The target is a bacterial CMP/dCMP-type deaminase domain-containing protein.

Target sequence: MSRSALKDDVFLRMALELSRLGTCCRLKVGCVLLRADGGLASGGYNGALPGMAHCTPETCGPGMRCLHTSHAEENALGFCDGAVHTAYVTDEPCLTCTRALVRRGVRRVVFLRPYASIAEQERAEREGILAHFGVSWEHLDLHGQPTA

Starting minibinder sequence: GLSFEEAIELAKEEARKLSPEEQEKVKEEFLRAFMAGVPISFDNDVDYSSPEKRFPMLFAAILALN

Structure prediction before any mutation:
């Protein structure tokens, strides 16, 4: 298996910079999308819809489910047209975002931080989707190196 | 056209000419334009002649340099 570690490093770092703009008090997530030709399609971070109120510790504190922000993956998909192939995400996508990414043509997902608290049934469903569509699911560090 | 790797290496040469403060300003301006919904081209073009434009490869090079 061969891939450009430089490219993975750059786009993971870009996703991380975008995550700094996230408005959720619980978790700040960034996402970068590439087309099949390797060109940069778009990026996104988790945030409130335009003109809506941002999270506060009172509305989105630890242990609370955030009701105010859209996921970085969804926002990134909204900023580009057409099919995309590779997603770089600071945090491992949940089932809902995985479906959205795969629907748009994503076949390679690269992430920095695992979603370790995923429910077993959700994880199994996600893995079934990945297997069915042949989606590569890669946990890398900030130098584009595998961590598993 | 240039490959991504060739474009990023050329952009690193330009990024090294910038002070750390200038590099931060480029990152902030790129992200601010993105947040404002300004259409930003993400191709391998290496034109840095327009300081008002946010060139994705220069931004990417700044990240790669730390």

All structures and binding effects described here are computed predictions, not measurements.

## Design 1: position 31

Changing L to A at position 31 worsens predicted binding. In the starting binder, this helix 2 leucine rests against target L18. With alanine, the binder cannot be placed confidently, possibly because a methyl group covers too little of that hydrophobic surface. The starting design stays.

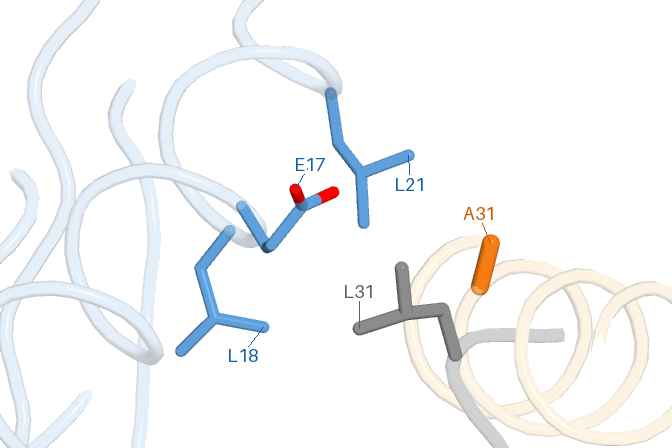
L to A at position 31, with the old side chain gray, the new one orange, and target E17, L18 and L21 blue. Dashes in these pictures mark polar contacts in a single prediction; only those that persist from model to model count as bonds in the text.

## Design 2: position 63

Modelling suggests that L to Y at position 63 hinders recognition of the target. The helix 3 leucine lies against target R13, M14 and E17. Tyrosine gives no reliable binding arrangement, perhaps because its ring is too bulky here. Leucine is kept.

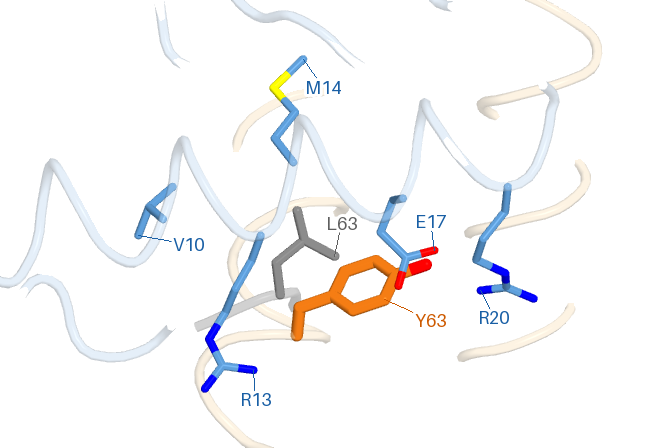
L to Y at position 63, overlaid on the earlier design's pose, with target R13, M14 and E17.

## Design 3: position 59

Predicted affinity after F to Y at position 59 is improved. Both rings reach from helix 3 to target M14, so the contacts do not explain what the added hydroxyl contributes. This becomes the best design so far.

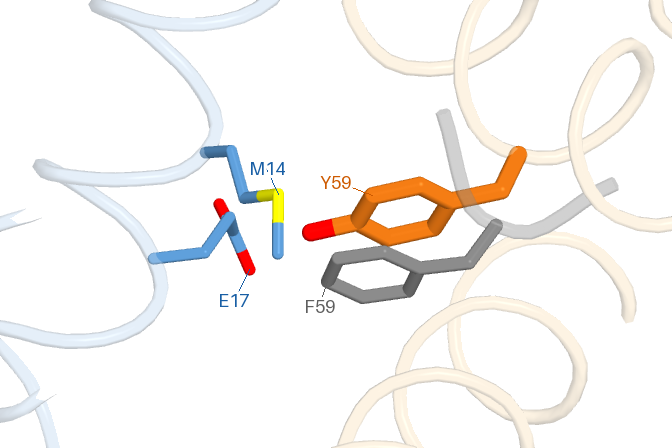
F to Y at position 59, with target M14 and E17.

## Design 4: position 64

Put simply, A to L at position 64 is expected to make the binder stick much more tightly. Alanine on helix 3 only grazes target L6 and D9, whereas leucine packs against both and V10, probably burying more nonpolar surface.

Elsewhere, binder F42 gains a backbone hydrogen bond to target K7, while binder F34 and M35 lose contact with target L18 and Y45, respectively. The mutation is carried forward alongside Y59.

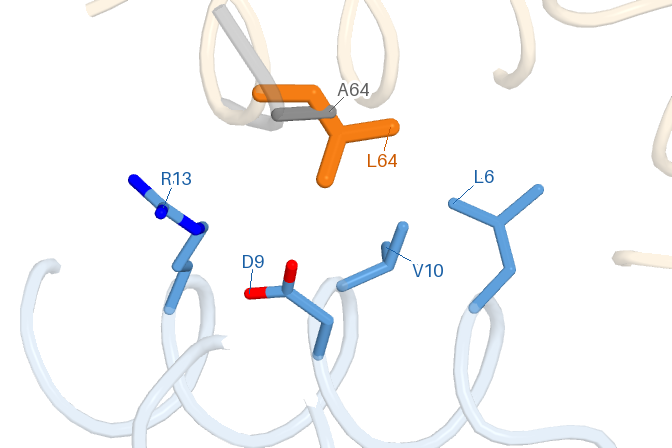
A to L at position 64, with target L6, D9, V10 and R13.

## Design 5: position 8

The prediction for I to E at position 8 is a large loss in affinity. The helix 1 isoleucine sits beside target L6, and glutamate leaves the binder's placement uncertain. A charge may be poorly tolerated next to that nonpolar side chain. Isoleucine stays.

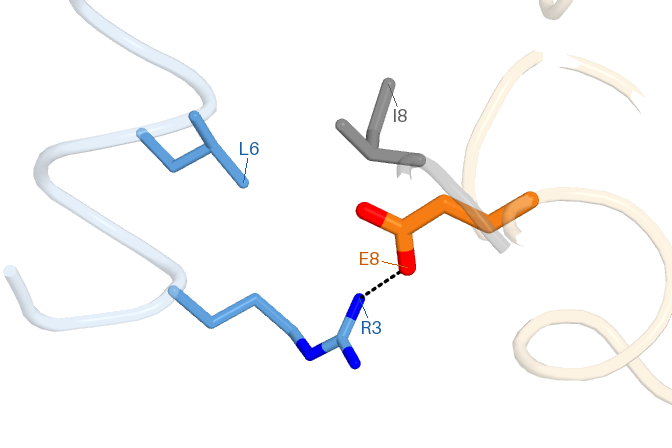
I to E at position 8, with target R3 and L6.

## Design 6: position 64

Once L to R at position 64 is introduced, the modelled interaction weakens sharply. Arginine forms a salt bridge with target D9, but gives up leucine's packing and brings positive charge near target R13. Binder F42 also loses contact with target L40. These costs apparently outweigh the salt bridge, and leucine is kept.

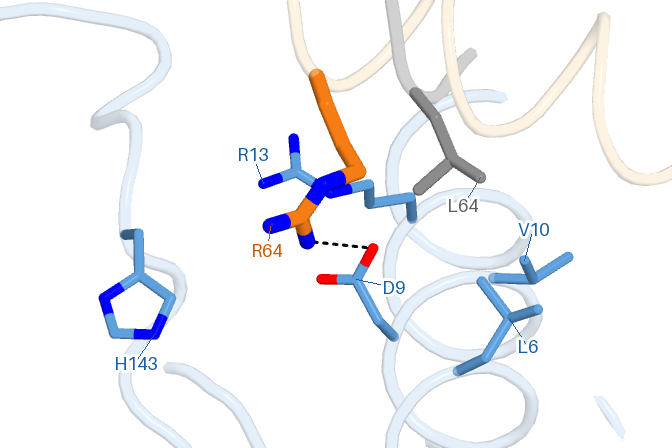
L to R at position 64, with target L6, D9, V10 and R13.

## Design 7: position 63

With L to F at position 63, predicted binding worsens greatly. In the best design so far, leucine contacts target R13, M14 and E17 and has a backbone hydrogen bond to R13. Phenylalanine, like tyrosine, yields no dependable complex, suggesting that the ring, rather than the hydroxyl, is the difficulty. Leucine stays.

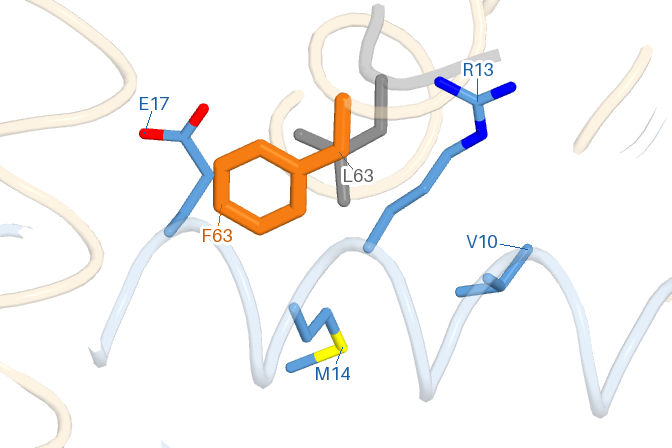
L to F at position 63, with target V10, R13, M14 and E17.

## Design 8: position 30

Modelling suggests that F to W at position 30 severely hinders recognition. Phenylalanine on helix 2 meets target M14. Tryptophan keeps that contact and reaches target L40, but binder M35 comes away from target G43. The larger ring may disturb the helix's seating, and it is not adopted.

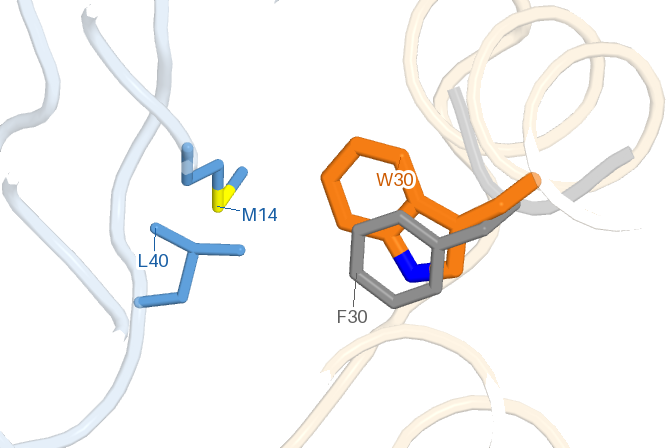
F to W at position 30, with target M14 and L40.

## Design 9: position 40

Computed affinity after I to F at position 40 is improved. The isoleucine, in a binder loop, packs against target L40, while phenylalanine only brushes it, so direct contact does not account for the gain. This is now the best design so far, carrying F40, Y59 and L64.

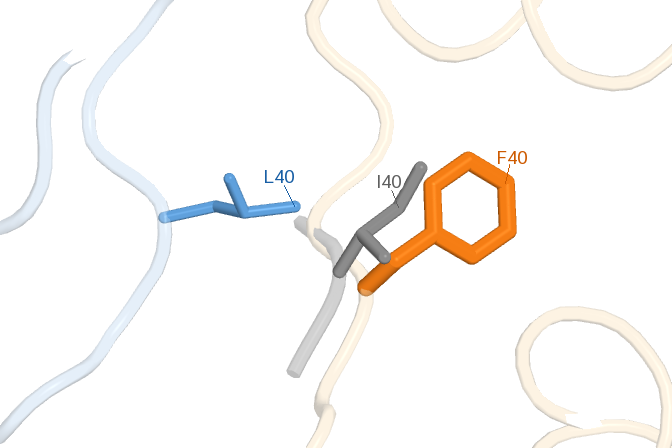
I to F at binder position 40, with target L40.

## Design 10: position 4

Put simply, F to A at position 4 is predicted to make the binder hold far less tightly. The helix 1 ring lies across target L6 and K7, whereas alanine makes no lasting contact. Binder N44 also loses its hydrogen bond to target K7, suggesting that the ring steadies this region. Phenylalanine stays.

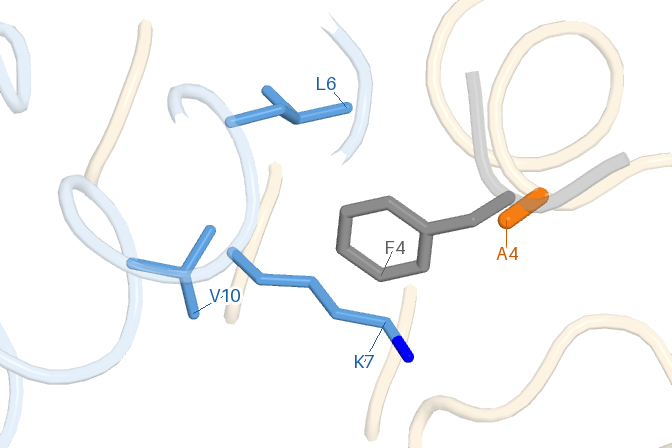
F to A at position 4, with target L6, K7 and V10.

## Design 11: position 8

For I to L at position 8, the expected result is a loss in affinity. Leucine settles against target L6, which isoleucine only skims in the best design so far. The closer contact leaves the loss unexplained, and isoleucine is retained.

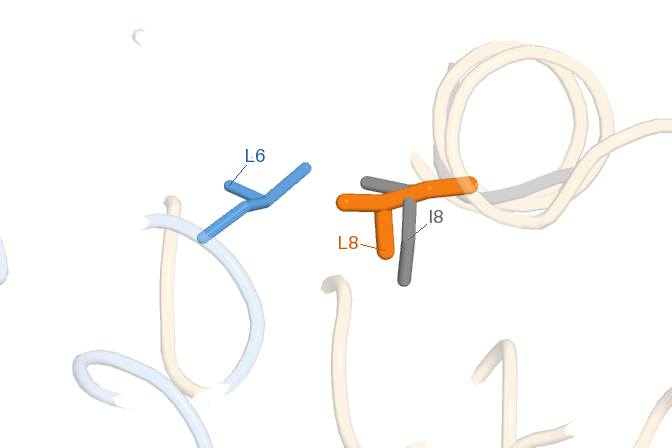
I to L at position 8, with target L6.

## Design 12: position 59

Once Y to W at position 59 is introduced, the predicted interaction weakens. Tryptophan still meets target M14, but binder L63 no longer does. The larger ring may interfere with this neighbour one helical turn away. Tyrosine is kept.

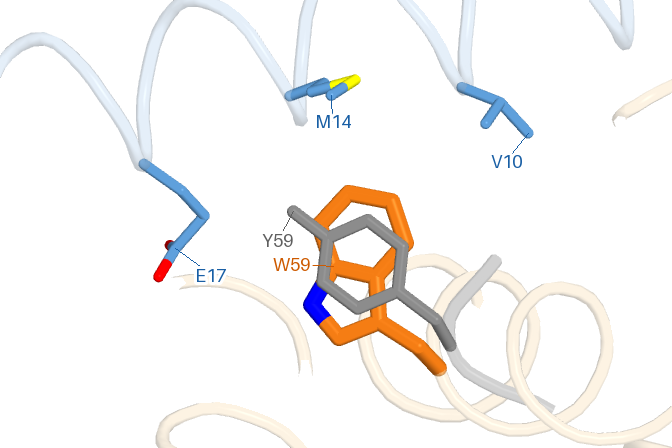
Y to W at position 59, with target V10, M14 and E17.

## Design 13: position 60

Changing A to M at position 60 makes computed binding much worse. Both residues contact target V10 from helix 3, so the partner alone gives no explanation. Methionine may simply be too long for the space. Alanine stays.

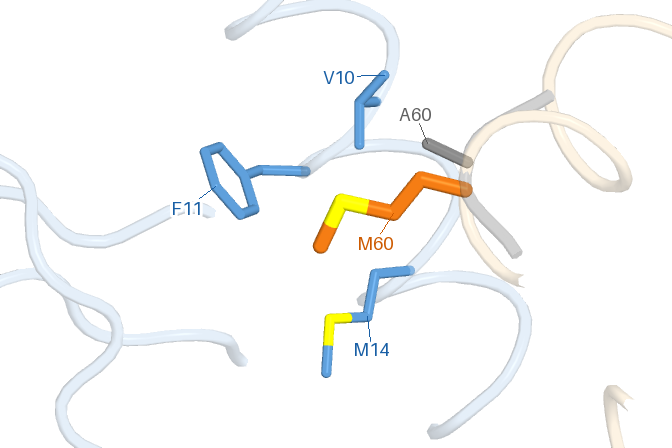
A to M at position 60, with target V10, F11 and M14.

## Design 14: position 30

The model indicates that F to I at position 30 strongly impairs recognition. Isoleucine loses the ring's hold on target M14, and binder F42 loses its backbone hydrogen bond to target K7. Binder L31, M35 and F40 gain contacts with target L21, Y45 and L40, respectively, without compensating. Together with the tryptophan result, this suggests a site fitted to phenylalanine, which is retained.

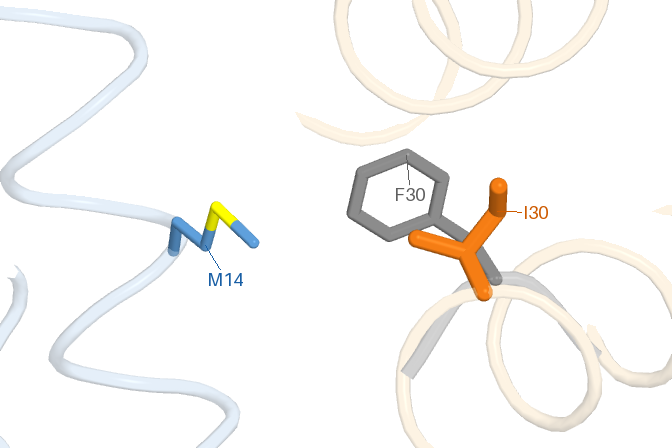
F to I at position 30, with target M14.

## Design 15: position 60

Predicted affinity after A to Y at position 60 is greatly reduced. Tyrosine keeps the contact with target V10, while binder F42 trades its backbone hydrogen bond to target K7 for packing against K7 and V10. Binder E5 also leaves target L6. As with methionine, crowding is a plausible cause, and alanine is kept.

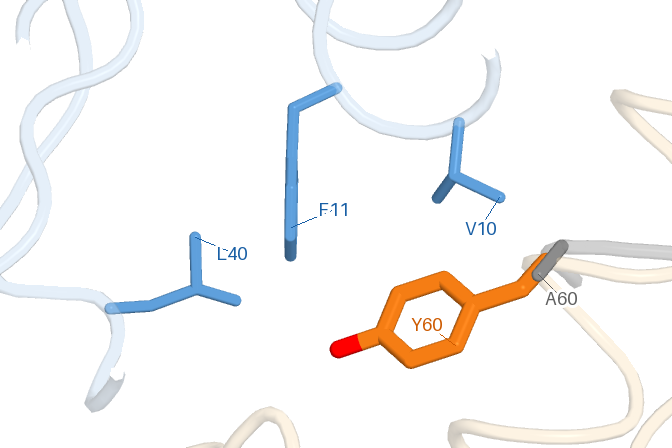
A to Y at position 60, with target V10, F11 and L40.

## Design 16: position 44

In short, N to Q at position 44 is expected to leave the binder sticking about as before. The loop asparagine hydrogen-bonds to target K7, while the longer glutamine makes only glancing contact, suggesting that this bond contributes little. The best design so far is unchanged.

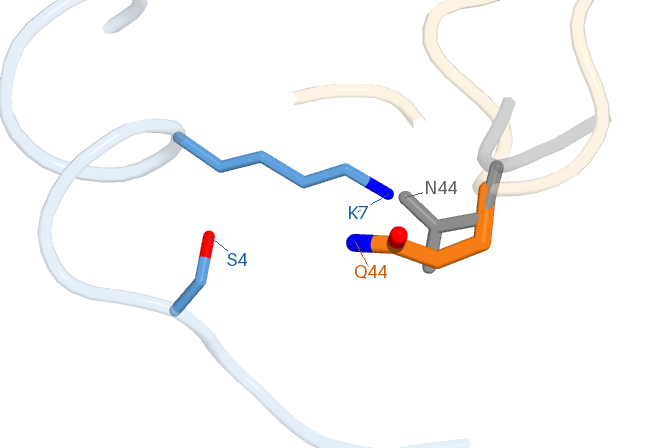
N to Q at position 44, with target S4 and K7.

## Design 17: position 34

The prediction for F to N at position 34 is a steep drop in affinity. The helix 2 ring covers target M14, L40, S42 and G43. Asparagine scarcely reaches the last three, and binder M35 loses target L18 and G43. A small polar amide seems a poor cover for this patch, and phenylalanine stays.

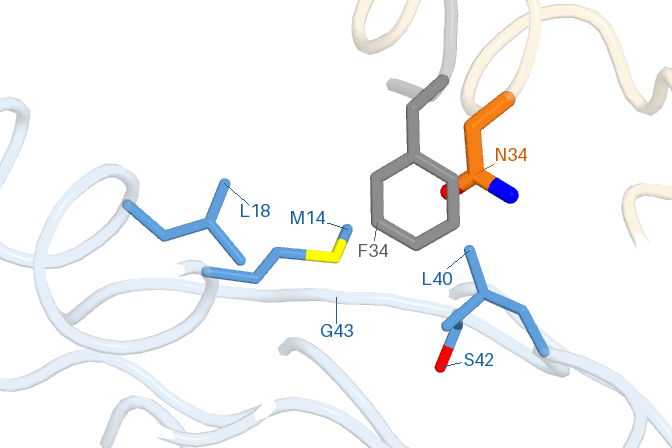
F to N at position 34, with target M14, L40, S42 and G43.

## Design 18: position 34

Once F to V at position 34 is introduced, the modelled interaction weakens. Of the ring's partners, valine retains only target L40. Binder F40 gains a backbone-to-backbone hydrogen bond with that residue, and binder F42 reaches target M14. Valine's nonpolar character may limit the loss, but it lacks the ring's reach and is not adopted.

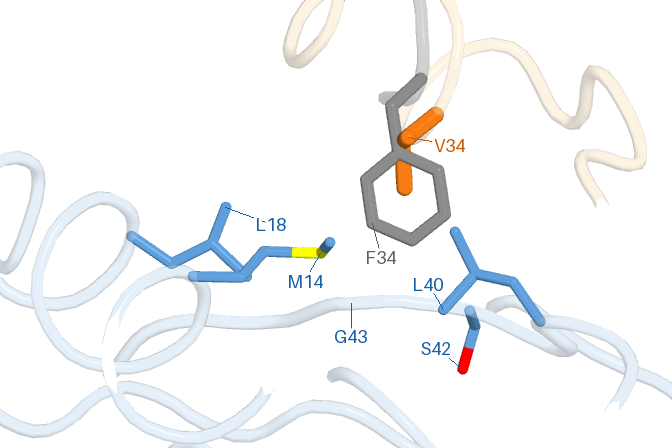
F to V at position 34, with target M14, L40, S42 and G43.

## Design 19: position 34

With F to D at position 34, predicted binding worsens greatly. Aspartate makes only faint contact with target M14, L40 and G43. Binder F30 gains target L40, but binder M35 loses target L18, G43 and F79. Replacing a broad hydrophobic ring with a small charged group probably loosens this part of the interface. Phenylalanine is kept.

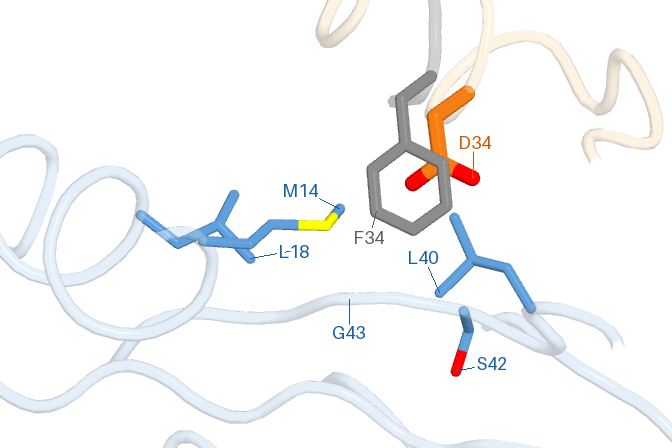
F to D at position 34, with target M14, L18, L40 and G43.

## The overall best design

Design 9 ranks highest, combining I to F at position 40, F to Y at position 59 and A to L at position 64. Its predicted binding is far better than the starting design's, and its interface is modelled with confidence.

Final sequence: GLSFEEAIELAKEEARKLSPEEQEKVKEEFLRAFMAGVPFSFDNDVDYSSPEKRFPMLYAAILLLN

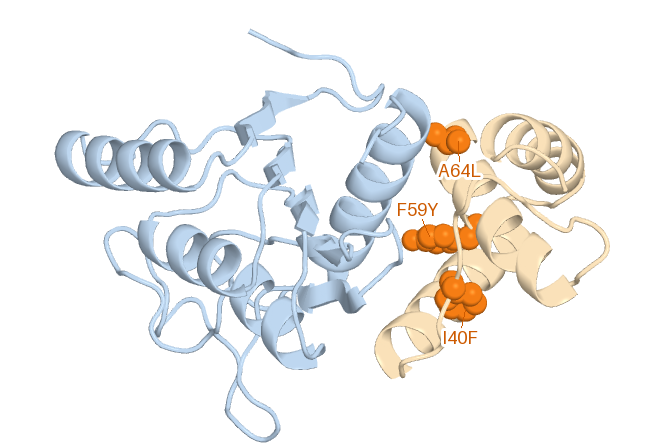
The final complex, with the target pale blue, the binder pale orange and side chains that differ from the start as orange spheres.

## What this target wants from a binder

The predictions favor closely fitted nonpolar side chains over the target's helical face at L6, V10, M14 and L18, extending to its L40, S42 and G43. On binder helix 2, that means phenylalanine at 30 and 34 and leucine at 31. On helix 3, it means tyrosine at 59, a small alanine at 60, and leucine at 63 and 64. Helix 1 does best with phenylalanine at 4 and isoleucine at 8. In the binder's loop, phenylalanine is favored at 40 for reasons the contacts leave open, and either amide side chain serves at 44.

The predictions disfavor shrinking binder positions 4, 30, 31 or 34, and equally warn against excess bulk: tryptophan at 30 or 59, large residues at 60, or aromatic rings at 63. They also argue against replacing the hydrophobic residues at 8, 34 or 64 with charged ones, even where a salt bridge can form.